Mutating a nanobody against a bacterial IS200-like transposase domain

The nanobody covers a patch of helices, strands and loops on a bacterial transposase IS200-like domain-containing protein. This surface mixes aromatic and aliphatic side chains with charged ones, many of them lysines and arginines. All structures and outcomes here come from a structural model, so treat them as plausible predictions that no experiment has checked.

Target: MPDYRRAIVPGGTFFFTVVTFDRNPILTSDLSRQTLRRAWKTIQRKHPFKCDTICLLPEHLHCMWTLPENDSNYSLCWAAIKALFSKYYLITGGADGSRSISRQRKGGAAIWRRRYWEHCIRDEQDYKRHVDYIHYNPVKHNLVKNVSEWKWSSFHRYKAKGYYPDGWGENDTEVLTVAGEFGE

Starting nanobody: QVQLVESGGGSVQAGGSLRLSCAASGVTLSLYGVGWFRQAPGKQREFVAAIRGSGAATYYADSVKGRFTITRDNAKNTMYLQMDSLKPEDTAVYYCNAGQPGVGGLDEDYWGQGTQVTVSS

In silico complex, binder last:
């Protein structure tokens, strides 16, 4: 049972893995990226959180959020983002997989899995480990050979800010990817 | 209307100090990653300093490490760059930035207009 026990850590930093229903590979299309960005920004304005890191893959995303000091309610944010994304996606005719979703929908929209993985970041080493995992994820999934080749990643912003040396995420980069530890 | 306004630039002799301020309106800095960048004449803009996470972690370019200190005052919605032991190589226009990565690769970034720092030998 992973984890519908919410961590109650006001002002904490959390790692998330969020997956589409049936791992439908819809998330990186232009429509989905625009729709998700709109839903995310709408909810973020109403229920503030800071997005530290993100990587968007075709059928899932990984990200890290830091919540305000008096806030631990990340589950409200995810429920709202998923609902608003689904609403906008279906209104615009969500052509990227909409046939398969339509056939499944007798009782409602099933774009997302109901559950998501969450992990409360414990310390600076744990923070770095999860940031590195997020940025390395497209290589881990054999989508690209080097992390710099994946557009939908905060890696480029981190590199521009000087957090990574030249060549990080290329050949022999050491990133710990113990199975099951990151909700995959 | 998001605005970031830098102040505190000026001219100093080598070895001197300056403190830059970046006051924000229309955006809450504690909800963004914040940092300072600089651009010398004829050069590309380069990273100087940043704050990440809950605000405890700070990062510096190697060229300024040990001399510059970035801080943020959330009550005033302002961030600062204390610059000590200034060198002529620090001469540049300094820009503050507040931003975050965007879903799908479209980052959200706000920039100030910049403040000139000139360090004479």
């Amino acid at each position: 049972m992973p984890d519908y026990r919410r961590a109650i850590v006001p002002g904490g930093t959390f790692f998330f893995t969020v997956v589409t229903f049936d791992r439908n590979p819809i998330l990186t299309s232009d429509l989905s990226r625009q729709t998700l960005r709109r839903a995310w920004k709408t909810i973020q304005r109403k229920h503030p959180f800071k997005c530290d890191t993100i990587c968007l893959l075709p059928e899932h995303l990984h990200c890290m959020w830091t919540l305000p000091e008096n806030d631990s309610n990340y589950s409200l944010c995810w429920a709202a983002i998923k609902a608003l994304f689904s609403k906008y996606y279906l209104i615009t005719g969500g052509a990227d997989g909409s046939r398969s979703i339509s056939r499944q929908r007798k009782g409602g929209a099933a774009i997302w899995r109901r559950r998501y993985w969450e992990h409360c970041i414990r310390d600076e080493q744990d923070y770095k480990r999860h940031v590195d995992y997020i940025h390395y994820n497209p290589v881990k999934h054999n989508l690209v050979k080097n992390v710099s080749e994946w557009k939908w990643s905060s890696f480029h912003r981190y590199k521009a800010k000087g957090y990574y040396p030249d060549g990080w995420g290329e050949n022999d980069t050491e990133v710990l990817t113990v199975a099951g530890e990151f909700g995959e | 209307q998001v605005q970031l306004v830098e102040s505190g630039g000026g001219s100093v002799q080598a070895g001197g100090s300056l403190r830059l301020s970046c006051a924000a309106s229309g955006v809450t800095l504690s909800l963004y990653g914040v940092g300072w960048f600089r651009q010398a004449p004829g050069k590309q803009r380069e990273f100087v300093a940043a704050i990440r996470g809950s605000g405890a972690a700070t990062y510096y370019a190697d060229s300024v490490k040990g001399r510059f200190t970035i801080t943020r005052d959330n009550a005033k919605n302002t961030m600062y760059l204390q610059m000590d032991s200034l060198k002529p190589e620090d001469t540049a226009v300094y820009y503050c930035n507040a931003g975050q990565p965007g879903v799908g690769g479209l980052d959200e970034d706000y920039w100030g207009q910049g403040t000139q720092v000139t360090v004479s030998s």

Numbering runs sequentially along each chain, with no antibody scheme. Initially, the nanobody's CDR3 rests P101 near target C51 and D52, and V103 against target L36, R37, W40 and I54. CDR2 reaches target E124 and Y127, while framework F37 and F47 meet target K161. Every mutation is in the nanobody, and each candidate is compared with the working design, the best one so far.

Candidate 1. Q100→S, P101→F and V103→I, all in CDR3, are predicted to make binding much weaker. Originally, Q100 hydrogen-bonds to target Q44, while P101 and V103 supply much of the loop's packing. The model cannot place this variant reliably, so the cause is unclear.

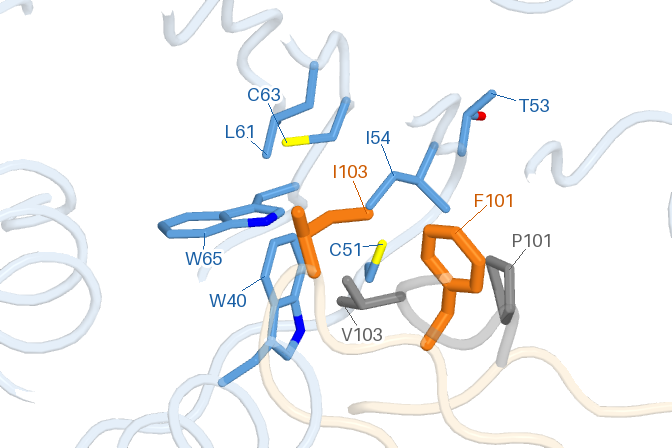
P101→F and V103→I overlaid on the working pose near target W40, C51 and I54, with old side chains gray, new ones orange and target residues blue. The close-ups each come from a single predicted structure, whose polar contacts are dashed; a bond that most other predictions lack is treated as absent in the text.

Candidate 2. With G102→D and V103→I in CDR3, the nanobody is predicted to bind more weakly. G102 only grazes target I54, whereas D102 forms a salt bridge with target R37, and I103 keeps valine's partners. However, nanobody L106 loses its packing on R37, so the new charge pair may simply displace a useful contact.

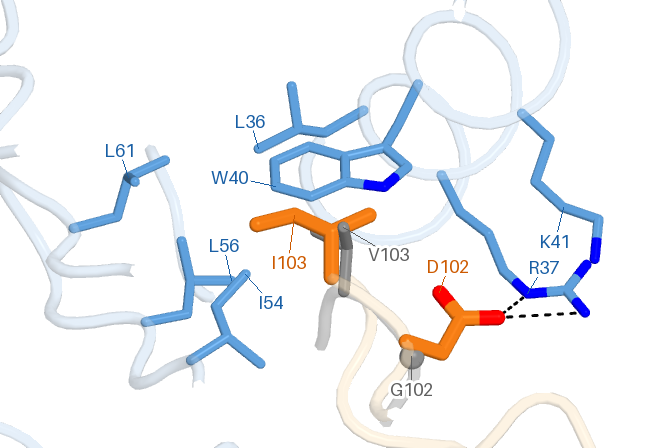
G102→D and V103→I beside target L36, R37, W40 and I54.

Candidate 3. Q100→S, P101→L and G104→L give a CDR3 predicted to bind far more weakly. They remove the hydrogen bond to target Q44, replace a well-packed proline and enlarge a glycine near target L56 and W152. No dependable pose emerges to show which change matters.

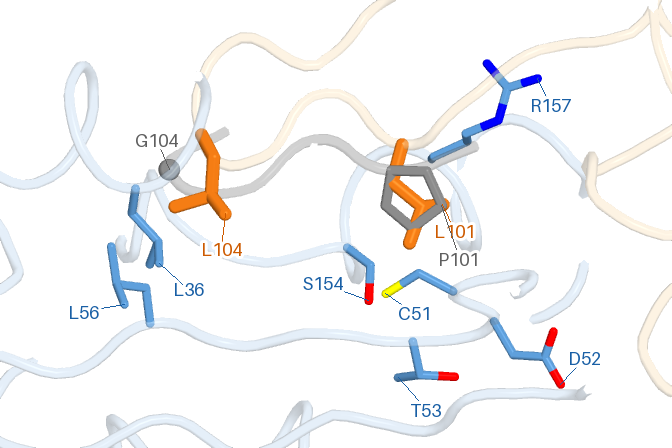
P101→L and G104→L with target L36, C51, D52 and L56.

Candidate 4. For R52→G in CDR2 plus G102→E in CDR3, predicted binding is much weaker. Glycine can replace neither R52's salt bridge to target E124 nor its packing on target Y127. That loss may contribute, but the pose is uncertain and the added glutamate could matter too.

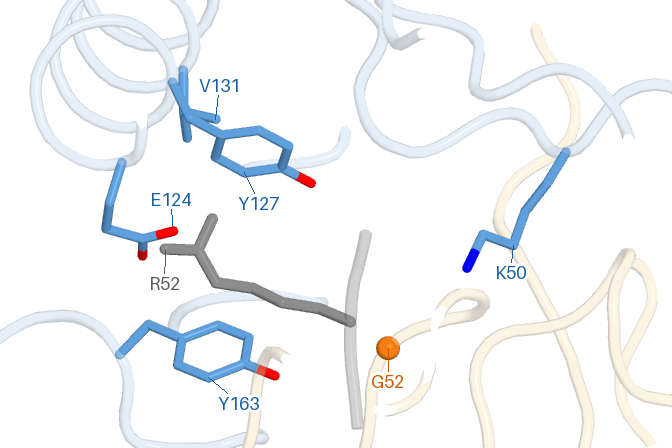
R52→G superimposed on the working pose near target E124, Y127 and Y163.

Candidate 5. N97→D and V103→K in CDR3 are also predicted to bind much more weakly. N97 only brushes target R157 and K161, but V103 sits in a largely hydrophobic patch beside target R37. Lysine plausibly suits neither that patch nor its positive neighbor, though there is no reliable pose to check.

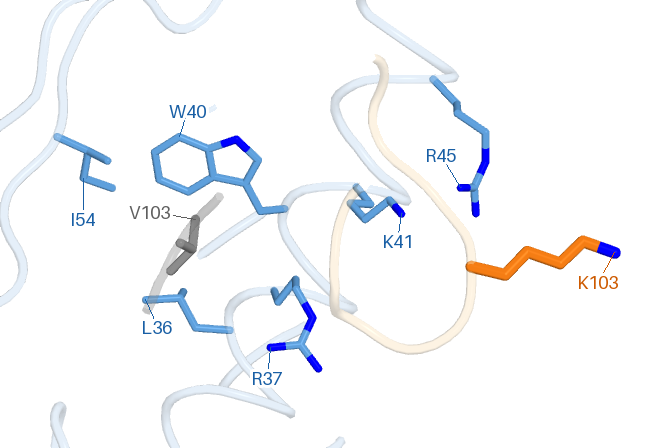
V103→K laid onto the working pose among target L36, R37, W40 and I54.

Candidate 6. Y32→W in CDR1 and D107→W in CDR3 weaken predicted binding greatly. Position 32 stays marginal to target K50. W107 packs against target S154, R157 and Y158 but gives up aspartate's salt bridge to R157, while nanobody P101 and V103 each lose a partner. The added bulk apparently cannot repay those losses.

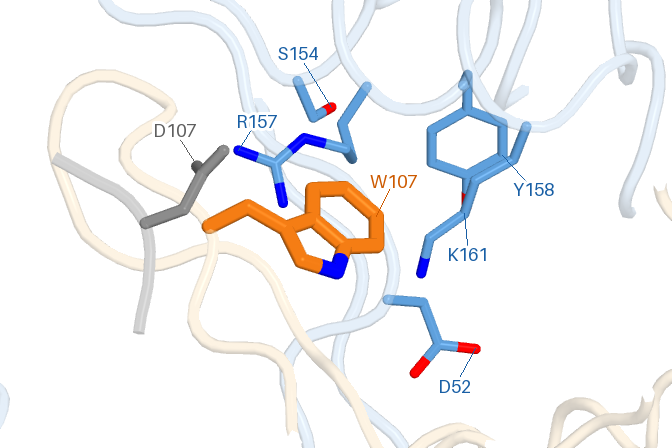
D107→W next to target S154, R157 and Y158.

Candidate 7. Carrying L31→P in CDR1 with R52→N and Y59→L in CDR2, this variant is predicted to bind far more weakly. Position 31 leaves target P48, and both polar links to target E124 disappear. The nanobody shifts, putting N52 against target T13 and T66, and L59 against target Y127 and K128. These seem to be poor substitutes.

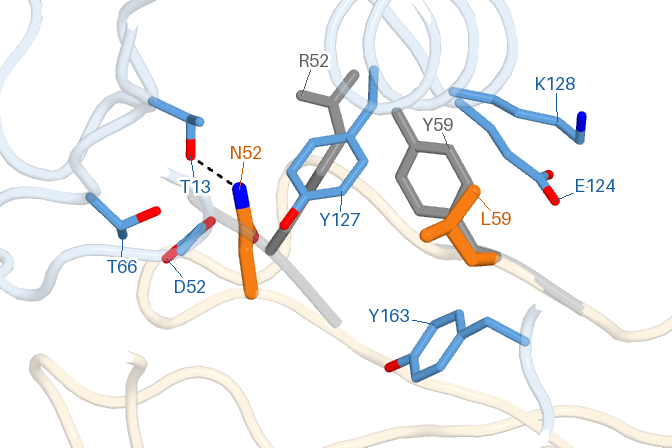
R52→N and Y59→L near target T13, E124 and Y127, with the earlier nanobody overlaid on the new pose.

Candidate 8. S54→F in CDR2, with G104→L and G105→R in CDR3, is predicted to bind much more weakly. Three small residues that scarcely contact the target all become bulky. Crowding or altered loop shape is possible, but the model settles on no convincing pose.

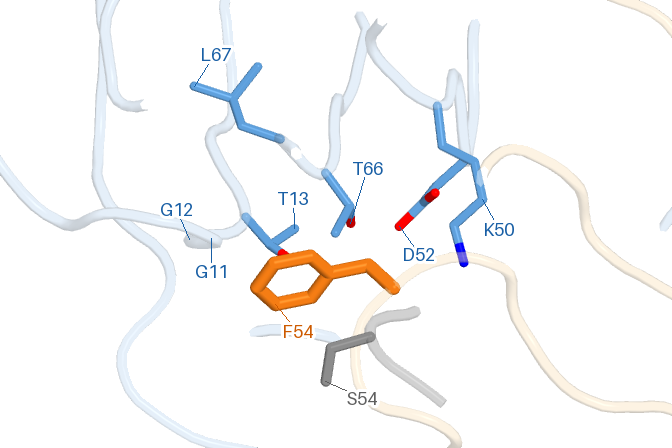
S54→F placed on the working pose near target T13, K50 and T66.

Candidate 9. G99→P, G102→N and G104→P bring a large drop in predicted binding strength. These CDR3 glycines make only glancing contacts, and the variant has no trustworthy pose. Proline restricts the backbone, so the loop may be unable to adopt its binding shape.

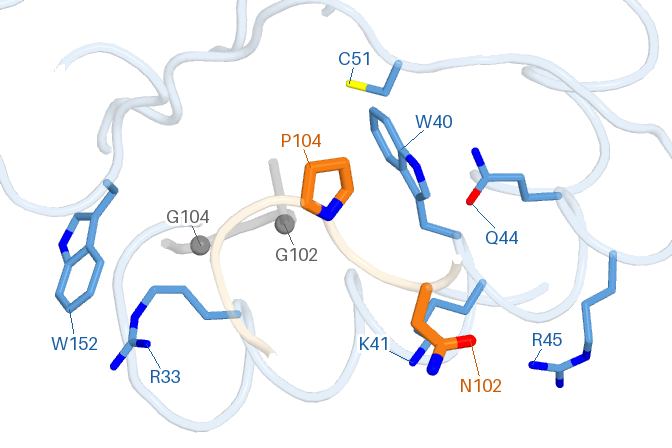
G102→N and G104→P overlaid on the working pose near target R33, W40 and W152.

Candidate 10. With A50→M and G53→R in CDR2, the design is predicted to bind more weakly. M50 packs more fully on target Y163 than alanine does. R53 leans on target T66, but glycine's backbone hydrogen bond to target K50 is gone, and nanobody P101 loses target C51 and I54. The losses appear to dominate.

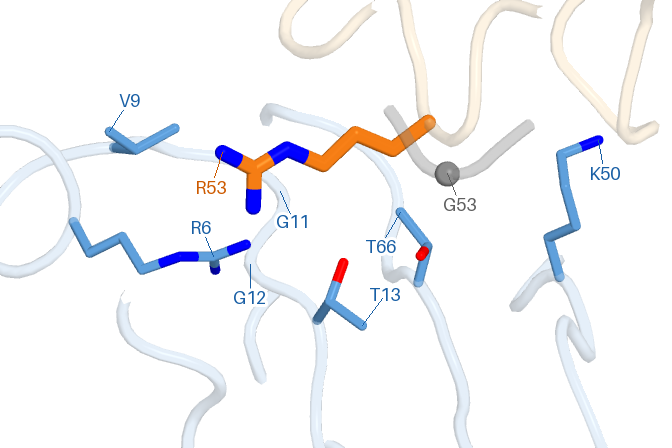
G53→R near target T13, K50 and T66.

Candidate 11. R52→L in CDR2 and P101→L in CDR3 are predicted to bind more tightly, and this becomes the working design. L52 trades the salt bridge with target E124 for packing on target Y127, Y158 and Y163, aromatic rings that suit a nonpolar side chain. Nanobody G53 gains backbone hydrogen bonds to target D52 and Y127, while L101 keeps most of proline's partners. The contacts point toward CDR2, although neither mutation is tested alone.

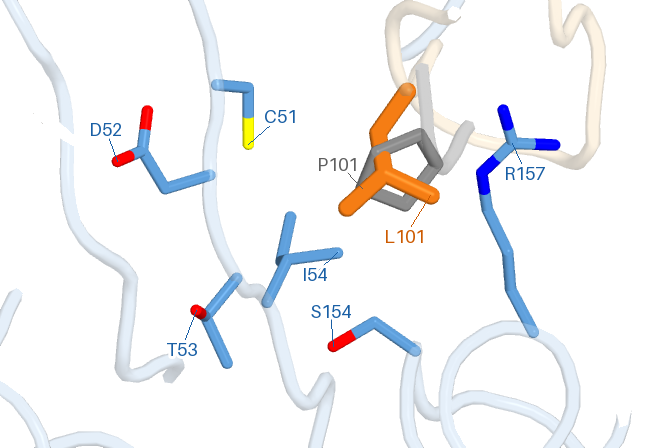
P101→L against target C51, D52, S154 and R157.

Candidate 12. L31→N, L52→Y and Q100→I, one in each CDR, are predicted to bind far more weakly. N31 loses leucine's packing on target P68, and I100 cannot hydrogen-bond to target Q44. Y52 touches target D52 and Y127 but not Y158 or Y163, suggesting that it fits the tyrosine cluster less well than leucine.

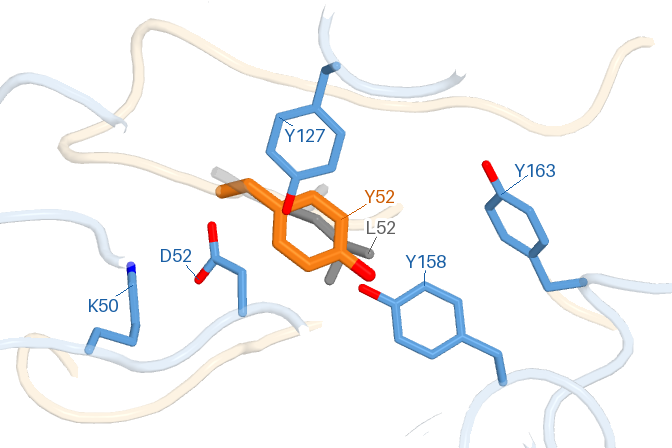
L52→Y with target D52, Y127, Y158 and Y163.

Candidate 13. For G33→E in CDR1 and N97→K in CDR3, the prediction is much weaker binding. E33 adds salt bridges to target R157 and K161, but K161 loses both its hydrogen bond from nanobody N97 and its salt bridge with nanobody D109. K97 finds no steady partner, perhaps because this area is already positive.

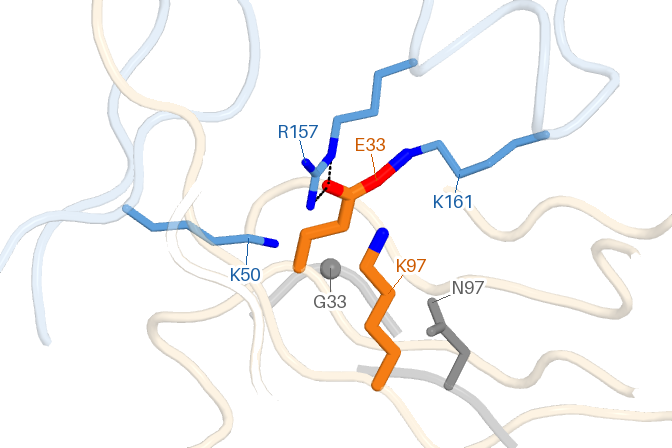
G33→E and N97→K near target K50, R157 and K161.

Candidate 14. With G99→V, G104→L and L106→D in CDR3, the nanobody is predicted to bind more tightly, and all three are carried forward. L104 packs on target L56, W152 and S153, which glycine did not. D106 swaps packing on target R37 for a salt bridge, while V99 stays peripheral. These gains seem to outweigh nanobody D109's lost bridge to target R157. G104→L also appears in candidates 3 and 8, so its value may depend on the accompanying residues.

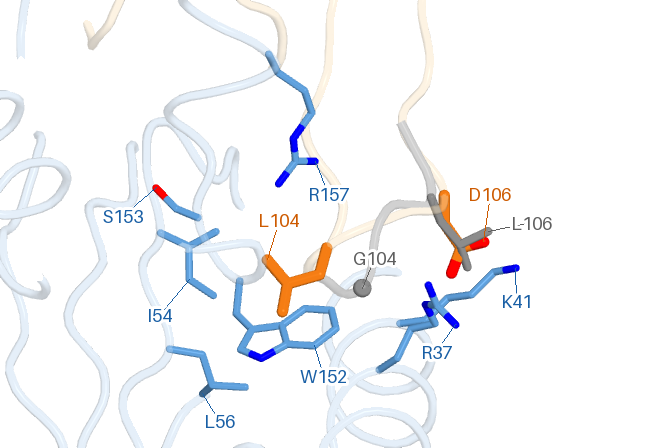
G104→L and L106→D with target R37, L56, W152 and S153.

Candidate 15. G55→V in CDR2, with Q100→T and V103→I in CDR3, is predicted to bind more tightly and becomes the working design. V55 packs on target I121, D123 and Y127, where glycine made no lasting contact. T100 leaves target K50 and C51 and hydrogen-bonds through its backbone to target R157. I103 moves from target L36 and W40 toward W152, S153 and S154. Since V103→I also occurs in candidates 1 and 2, the gain may come from V55 or the rearranged loop as a whole.

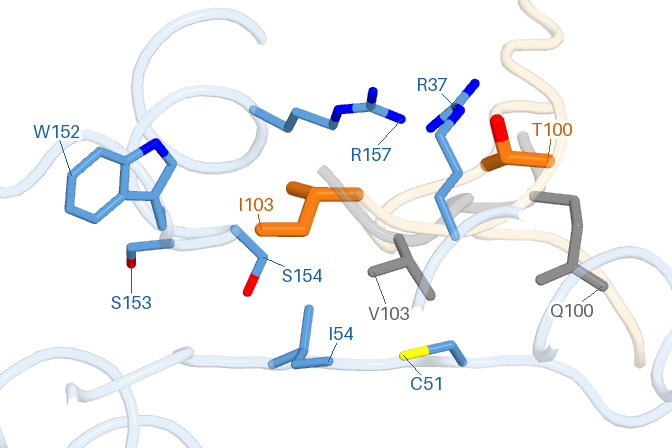
Q100→T and V103→I near target I54, W152, S154 and R157.

Candidate 16. G53→R in CDR2, with T100→E and L101→V in CDR3, is predicted to bind more weakly. R53 forms a salt bridge with target D52, and E100 exchanges the backbone bond to target R157 for hydrogen bonds to Q44 and C51. However, V101 lacks leucine's packing on target Y158 and Y163, and nanobody L52 also loses Y158. The new polar contacts probably fail to compensate.

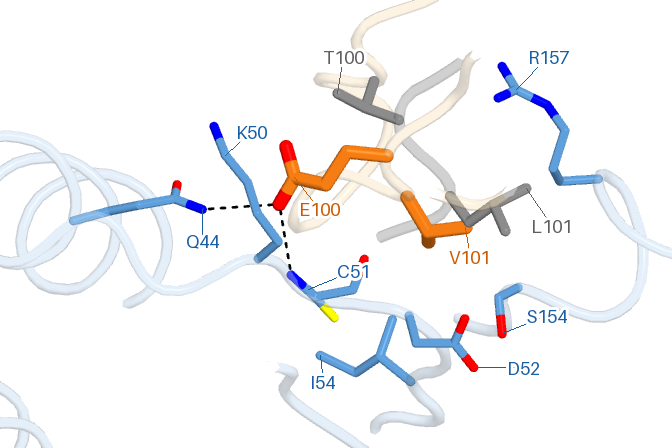
T100→E and L101→V with target Q44, K50, C51 and D52.

The best design overall is candidate 15, predicted to bind far more tightly than the start, with a confidently modelled interface. It carries R52→L, G55→V, G99→V, Q100→T, P101→L, V103→I, G104→L and L106→D.

Final nanobody: QVQLVESGGGSVQAGGSLRLSCAASGVTLSLYGVGWFRQAPGKQREFVAAILGSVAATYYADSVKGRFTITRDNAKNTMYLQMDSLKPEDTAVYYCNAVTLGILGDDEDYWGQGTQVTVSS

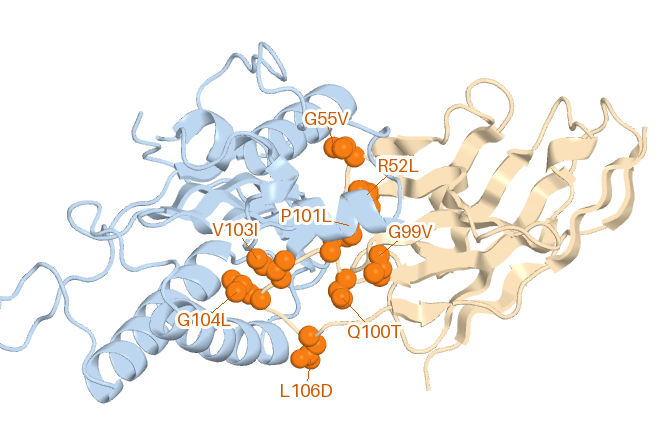
The whole final complex, with the target pale blue, the nanobody pale orange and side chains that differ from the start as orange spheres.

The predictions favor aliphatic side chains on two target patches. Around target Y127, Y158 and Y163, these are nanobody L52, V55 and L101. On the other patch, nanobody L104 ends up against target L36, R37, W40 and I54, with I103 against I54 and W152.

They also favor acidic partners for the target's positive residues: in the final model, nanobody D106 pairs with K41, D107 with R157 and D109 with K161. Nanobody N97 hydrogen-bonds to K161 too, and the small, polar S54 bonds to target T13.

Although mutations are only tested in groups, the predictions argue against lysine at nanobody 97 or 103, arginine at 53, tryptophan at 107 and prolines replacing CDR3 glycines. A new salt bridge is not enough when it costs existing packing or hydrogen bonds.